Designing a minibinder against a DUF1036 protein

A tyrosine on one strand of the target, a DUF1036 domain-containing protein from Brevibacillus laterosporus, meets two helices of an 80-residue minibinder. All structures and outcomes described here are computed, not measured at the bench.

Target sequence: MSIVFGNNTSRTVFACFSLFDPNCNGWNKFGWWTFEPGRRRVIKEGDTRGLRFFFYAEDAFGNVWNGDLRTTVPQVSFYMCWQDGCPPPCREIGFRQVDTDNSPVFIFDIGSAH

Starting binder: NLERELTEKEFNFILTAAKPLAQQQGEEAYIIYDALKAAKKRTVKAAIDILEKLAKQVKNRIQKNFAKWLAAHTRMKFGQ

Structure prediction before any mutation:
């Protein structure tokens, strides 16, 4: 069972994610993952039923997919626990919550009609 | 305190951090993970020294910046 994040836009998208992580005894943050147009990638393996995850995404043209959960992240690729200090340079982003369902593979695409 | 020994959990955290990016980049991406796993000393300084050395040697820009970031993160998270 897995969570799959996809870019259904015609532009390259850069994304950060937050998942519950036993390594953190809580939530992690990781990114910046690159998604070419049409690209899908697995962001979590294992049991995802009844879970939630968070994402932030942007392209080079000013389009943003965000939400209300503010946090500070590094400007380069990273993996950290939510409570960890952020070594500079860093920037603030807004995470958007997504709730999974009971599907064996949960697929979430940005750039799709709601 | 950079001469501090990392606990097994702390060292495994650093190894785990190196693994997610490696899976995106194919076999070359395991260079960081493998170097950390092979470390003979497990002090905070030893981990940082491995990562900073790799950051100078690795040509791939994403891996280079990640090694630099992980060295800085290790110093901040475990170096006190």
């Amino acid at each position: 069972m897995s969570i799959v994040f996809g870019n259904n836009t015609s532009r390259t998208v850069f994304a950060c994610f937050s998942l519950f992580d036993p390594n953190c005894n809580g939530w992690n943050k990781f990114g910046w993952w690159t998604f070419e147009p049409g690209r899908r990638r697995v962001i979590k393996e294992g049991d995802t039923r009844g879970l939630r995850f968070f994402f932030y995404a942007e392209d080079a043209f000013g389009n943003v997919w965000n939400g209300d959960l503010r946090t500070t992240v590094p400007q380069v690729s990273f993996y950290m626990c939510w409570q960890d200090g952020c070594p500079p340079p860093c920037r603030e982003i807004g995470f958007r919550q997504v709730d999974t369902d009971n599907s064996p593979v949960f697929i979430f695409d940005i750039g799709s009609a709601h | 305190n950079l001469e501090r020994e990392l606990t097994e959990k702390e060292f495994n955290f650093i190894l785990t951090a190196a693994k997610p990016l490696a899976q995106q980049q194919g076999e070359e991406a395991y260079i960081i993970y493998d170097a950390l796993k092979a470390a003979k000393k497990r002090t905070v300084k030893a981990a940082i020294d491995i990562l900073e050395k790799l950051a100078k040697q690795v040509k791939n820009r994403i891996q280079k910046n990640f090694a630099k970031w992980l060295a800085a993160h290790t110093r901040m998270k475990f170096g006190q």

That tyrosine is Tyr79. Phe13, Thr16 and Ala17 from the binder's first helix rest against it, as does Trp69 from the fourth. Farther along the fourth helix, His73, Met76 and Lys77 meet a target loop running from Asp84 to Pro87. In each round, a script makes swaps in the parent sequence, meaning the best design so far.

1. Do asparagine in place of Ile62 and threonine in place of Phe66 hurt or help binding? They are predicted to hurt badly, so the parent sequence stays. In the parent, Ile62 only grazes the target's Ser77, while Phe66 lies against Ser77 and Phe78. The variant has no reliable placement on the target. Losing the aromatic ring is a plausible cause, though both swaps trade a greasy side chain for a polar one.

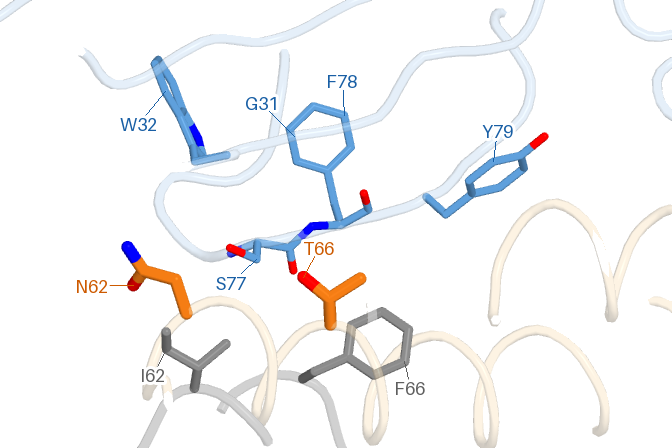
Threonine in place of Phe66 and asparagine in place of Ile62 appear near Ser77 and Phe78, with old side chains gray, new ones orange and target residues blue. Here and below, any dashes link polar atoms that lie close in one sampled model; the description keeps to bonds found in a majority of the models.

2. Glycine in place of Leu21, with leucine in place of Lys77: gain, loss or wash? A large predicted loss, with no dependable bound structure. Lys77 forms a salt bridge with the target's Asp84, which uncharged leucine cannot do. Leu21 has no steady contact with the target, but flexible glycine may loosen the first helix. Neither swap is kept.

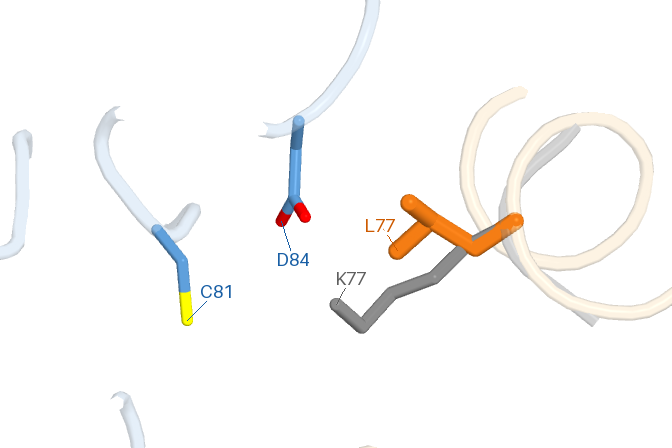
Leucine in place of Lys77 is overlaid on the parent's pose near target Cys81 and Asp84.

3. Would leucine in place of Asn65 and histidine in place of Lys77 make binding weaker or stronger? Much weaker, by prediction, and the pair is dropped. Asn65 ordinarily touches the target's Val76, and Lys77 pairs with its Asp84. The variant's position is too uncertain to read contacts from, but histidine, shorter than lysine and mostly neutral, is probably a poorer partner for an aspartate.

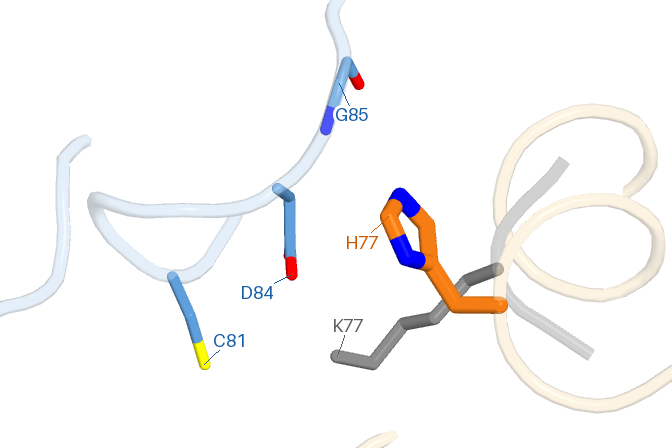
Histidine in place of Lys77 is shown with target Cys81, Asp84 and Gly85.

4. Could glutamate in place of Ala17 and isoleucine in place of Ala72 weaken the interaction? Yes, the predicted weakening is severe, and the parent sequence stands. Ala17 sits against the target's Tyr79 and Ala72 against its Pro87. No convincing complex emerges for the variant. Where a methyl group already reaches the target, a larger side chain may lack room, and glutamate also brings a charge that is costly to bury.

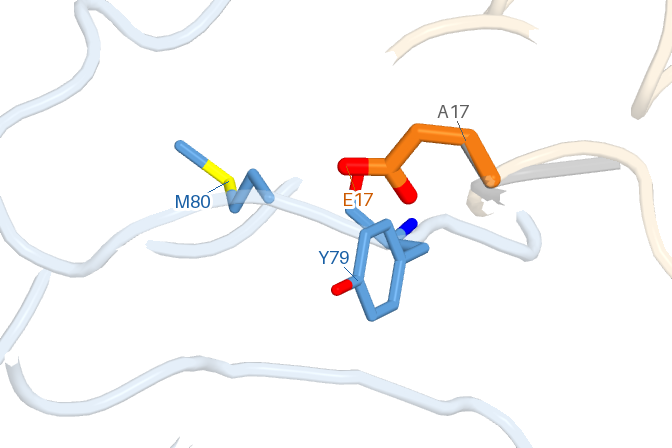
Glutamate in place of Ala17 is overlaid on the parent's pose beside target Tyr79 and Met80.

5. Is binding helped or hurt by leucine in place of Ala17 and serine in place of Gln24? Hurt greatly, according to the computation, so both are discarded. The parent's Ala17 and Gln24 meet the target's Tyr79 and Trp33 respectively, whereas the variant cannot be placed with confidence. Leucine is uncharged, so bulk alone may be a problem at position 17, although shortening Gln24 could contribute.

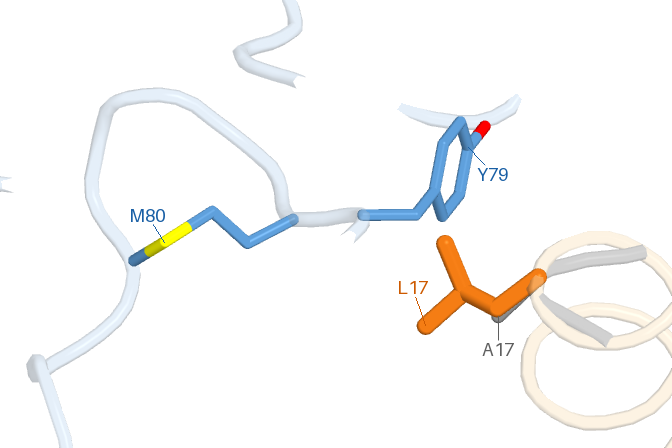
Leucine in place of Ala17 is laid onto the parent's pose near target Tyr79 and Met80.

6. Do glutamine in place of Ala17 and serine in place of His73 add up to a gain, a loss or a wash? A heavy computed loss, again without a trustworthy pose, and the parent remains. Glutamine may crowd the target's Tyr79 where alanine fits. His73 touches and hydrogen-bonds to the target's Asp84, and serine may be too short to do the same.

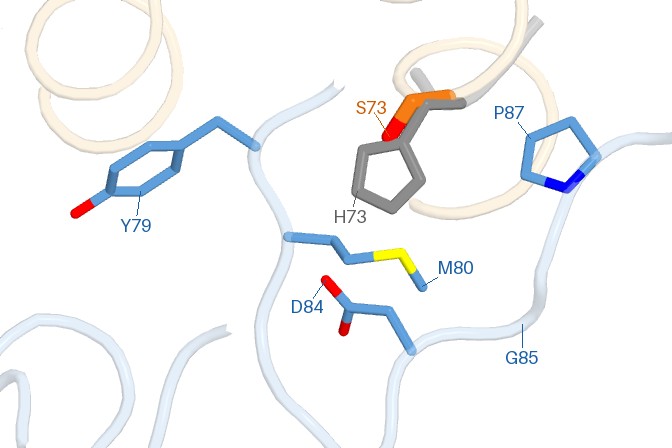
Serine in place of His73 is drawn with target Met80, Asp84 and Pro87.

7. Would a variant with threonine in place of Pro20 and leucine in place of Phe66 bind more weakly or more strongly? More strongly, the prediction says, and it becomes the parent sequence. Pro20 hardly reaches the target's Tyr79, but Thr20 settles against it. Leu66 only brushes the target's Ser77 and gives up Phe78. Elsewhere, binder Leu21 gains contact with target Phe78 and Tyr79, binder Lys9 hydrogen-bonds to target Asn25, and binder Asn65 and Ala72 lose their contacts. Proline interrupts a helix's backbone hydrogen bonds, so its removal may let the first helix seat better, though neither swap is tested alone.

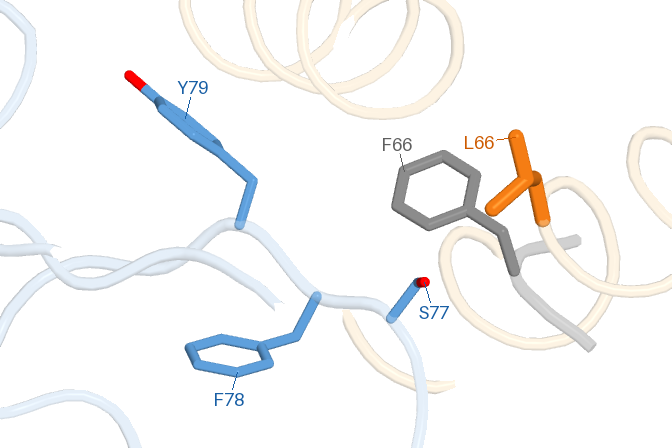
Leucine in place of Phe66 appears with target Ser77, Phe78 and Tyr79.

8. Might arginine in place of Lys9 and tyrosine in place of Lys77 loosen the binder's hold? Yes, predicted binding falls sharply, and neither is adopted. Arg9 still touches the target's Asn23 but loses the hydrogen bond to its Asn25. Tyr77 lies against the target's Asp84 without a charge to make the salt bridge. Binder Gln24 and Gln25 also lose hydrogen bonds, suggesting that the disturbance spreads.

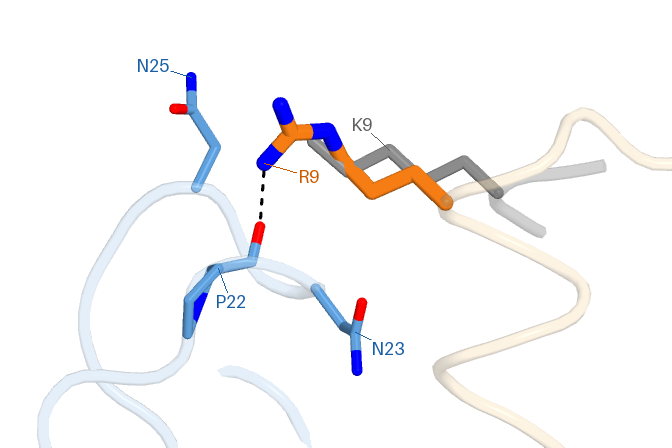
Arginine in place of Lys9 is shown near target Pro22, Asn23 and Asn25.

9. Do methionine in place of Gln24 and phenylalanine in place of Leu66 hurt or help? They help predicted binding, and both enter the parent sequence. Met24 gives up glutamine's side-chain hydrogen bonds but still rests on the target's Gly31 and Trp33 and keeps a backbone hydrogen bond to its Arg41. A long nonpolar chain plausibly suits that tryptophan ring. The restored Phe66 covers target Ser77 and Phe78, and binder Asn65 regains target Val76, while binder Leu21 loses its contacts. Either swap could supply the gain.

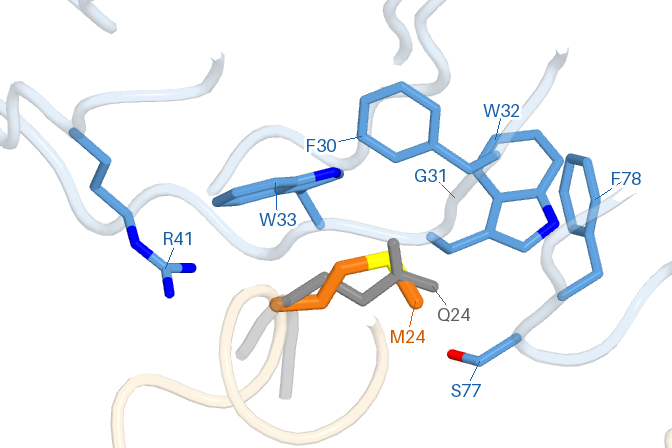
Methionine in place of Gln24 is drawn among target Gly31, Trp33 and Arg41.

10. Serine in place of Met24, with phenylalanine in place of Trp69: gain, loss or wash? A predicted loss, so the parent is unchanged. Ser24 keeps the target's Trp33 and Arg41 but misses Gly31. Phe69 retains the target's Pro74, Phe78 and Tyr79 and picks up Pro87, yet lets go of Val76 and Met80. Binder Gln23 also loses its backbone bond to Arg41. Both smaller side chains probably cover the surface less well.

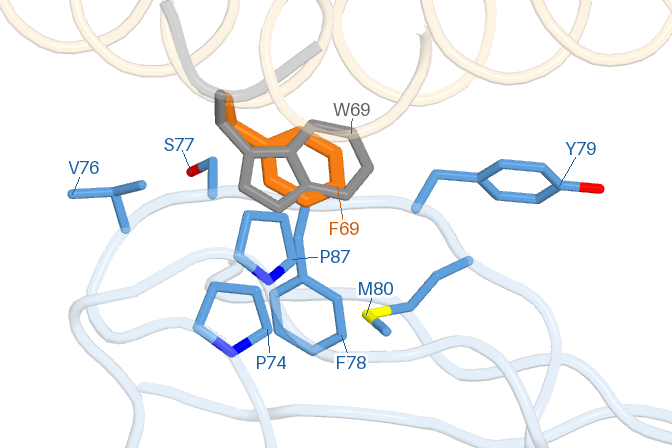
Phenylalanine in place of Trp69 appears with target Pro74, Val76, Phe78, Tyr79 and Met80.

11. Would tyrosine in place of Phe13 and phenylalanine in place of Lys77 give a weaker binder or a stronger one? A far weaker one is expected, and the pair is set aside. Tyr13 keeps the ring's contacts with target Tyr79 and Cys81, adding hydrogen bonds to Asp84 and the Cys81 backbone. Phe77 touches target Asp84 and Gly85 but forms no salt bridge, and binder His73 and Met76 lose contacts. The new hydrogen bonds apparently do not make up for these losses.

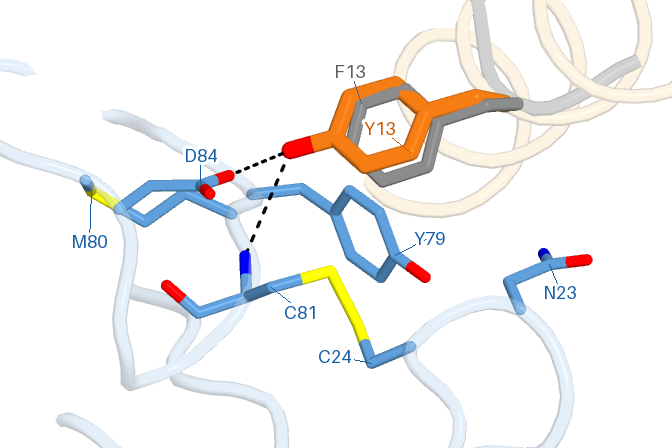
Tyrosine in place of Phe13 is shown with target Tyr79, Cys81 and Asp84.

12. Could valine in place of Asn65 and glutamate in place of Lys77 weaken binding? Yes, by a wide computed margin, so the parent stays. Val65 meets the target's Val76 just as asparagine does. Glu77 hydrogen-bonds to the backbone of target Gly85, but puts a negative charge beside Asp84, where lysine offers a positive one. That repulsion likely outweighs the contacts that binder Lys9 and Phe13 gain around target Asn23.

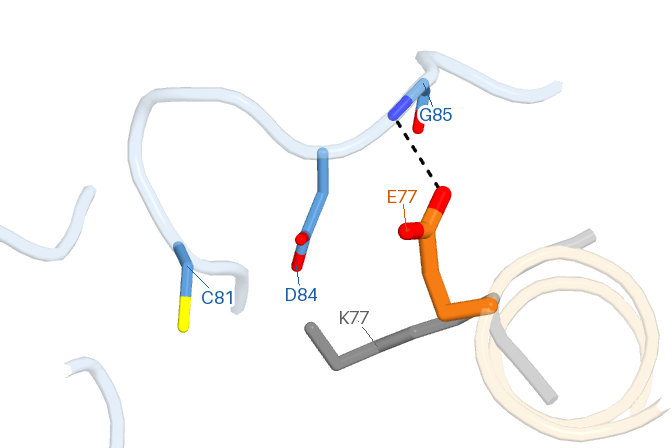
Glutamate in place of Lys77 is drawn near target Cys81, Asp84 and Gly85.

13. Does it help or hurt to put tryptophan in place of Phe13 and arginine in place of Lys77? It hurts modelled binding a great deal, and neither swap survives. Trp13 keeps the target's Tyr79 and Cys81 and adds Asn23 and Met80. Arg77 preserves the salt bridge to target Asp84, though it no longer nestles against that residue. The contacts do not explain so large a drop.

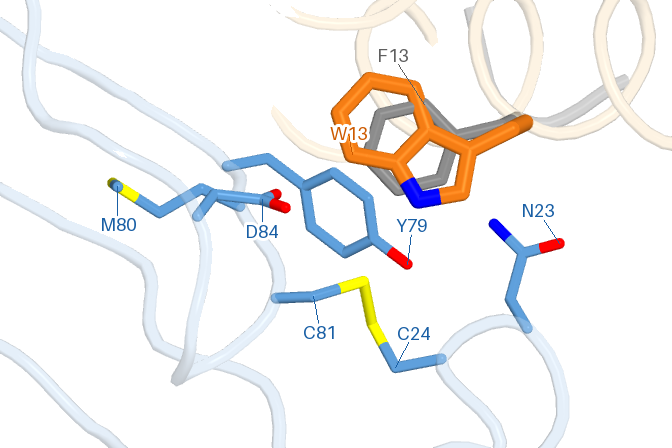
Tryptophan in place of Phe13 appears among target Asn23, Tyr79, Met80 and Cys81.

14. Are alanine in place of Met24 and serine in place of Ala46 a gain, a loss or a wash? The prediction is a loss, and the parent carries on. Ala24 retains the target's Trp33 and the backbone bond to its Arg41, but falls short of Gly31. Position 46, on the binder's third helix, has no steady target contact either way. The shorter side chain at 24 is the likelier cause, although Ser46 could affect the fold.

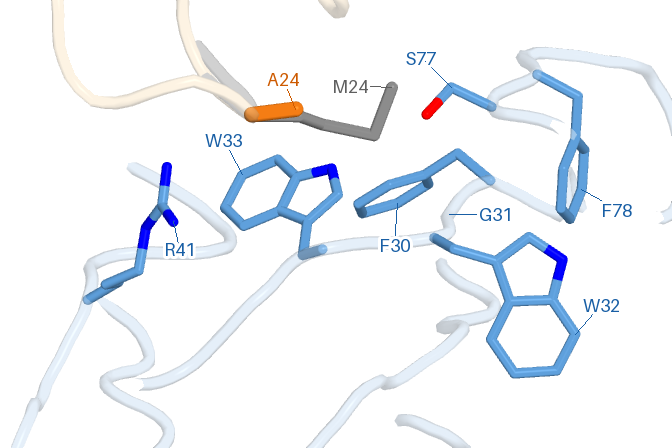
Alanine in place of Met24 is shown with target Gly31, Trp33 and Arg41.

15. With glycine in place of Gln25 and tyrosine in place of Phe66, is binding weaker or stronger? Much weaker, as computed, so both are dropped. Position 25 only skims the target's Arg41 before and after. Tyr66 keeps target Ser77 but loses Phe78, and binder Leu21 now touches both. Binder Asn65 and Trp69 part from target Val76 and Met80 respectively. The added hydroxyl may displace the ring, while glycine may destabilize the first helix.

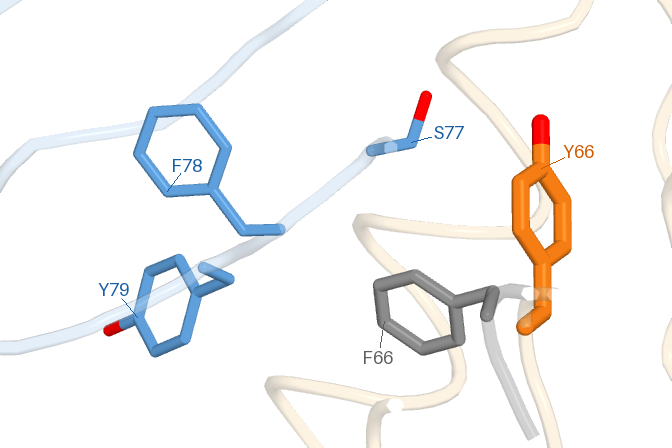
Tyrosine in place of Phe66 is drawn beside target Ser77, Phe78 and Tyr79.

16. Could aspartate in place of Gln23 and glutamate in place of Met24 weaken the interaction? Yes, it is predicted to weaken, and the parent is retained. Asp23 loses the backbone hydrogen bond to the target's Arg41. Glu24 stays on target Trp33 and gains a salt bridge to Arg41 and a hydrogen bond to the Thr34 backbone, but leaves Gly31. These polar gains may not repay the cost of pulling a charge away from water.

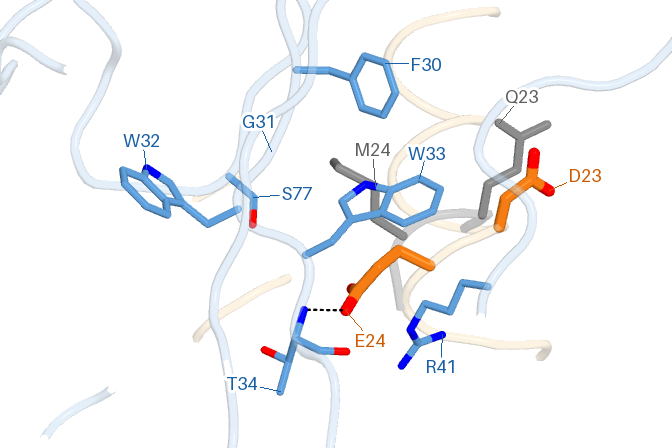
Glutamate in place of Met24 and aspartate in place of Gln23 appear with target Gly31, Trp33, Thr34 and Arg41.

The best design overall comes from round 9. With Phe66 restored, it differs from the start only by threonine in place of Pro20 and methionine in place of Gln24. Its predicted binding is far better than the starting binder's, and its interface is modelled with confidence.

Final binder: NLERELTEKEFNFILTAAKTLAQMQGEEAYIIYDALKAAKKRTVKAAIDILEKLAKQVKNRIQKNFAKWLAAHTRMKFGQ

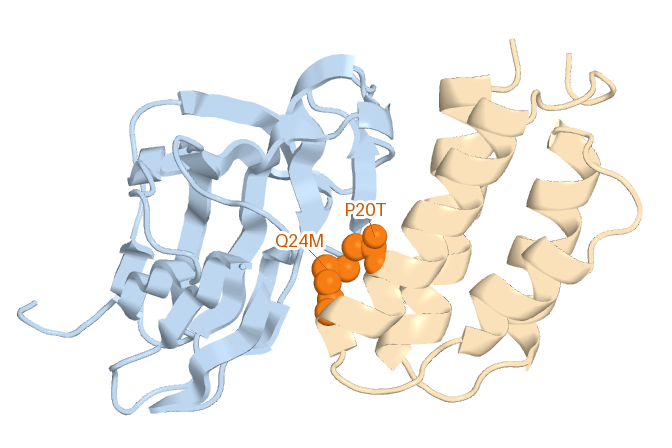
The whole final complex shows the target in pale blue and the binder in pale orange, with the changed side chains, Thr20 and Met24, as orange spheres.

The predictions favor a first helix that fits closely around the target's Tyr79, using Phe13, Thr16, a small Ala17, and threonine rather than proline at position 20. At position 24 they favor long, nonpolar methionine, which spans target Gly31 and Trp33 while the binder's backbone at 23 and 24 bonds to Arg41. On the fourth helix, they favor aromatic Phe66 and broad Trp69 across the target's Pro74 to Met80 stretch, with Asn65 alongside. Binder Ala72 and Met76 supply nonpolar contact with the target loop around Pro87, while hydrogen-bonding His73 and positive Lys77 hold its Asp84.

The predictions discourage enlarging the binder's Ala17 or Phe13, shrinking Met24, Trp69 or His73, putting a polar group at 66, and adding glycine to the first helix. Every variant lacking Lys77 fares far worse, even the one with arginine. Since swaps always come in pairs, these preferences are inferences, best supported at positions 17, 24 and 77, where several different replacements agree.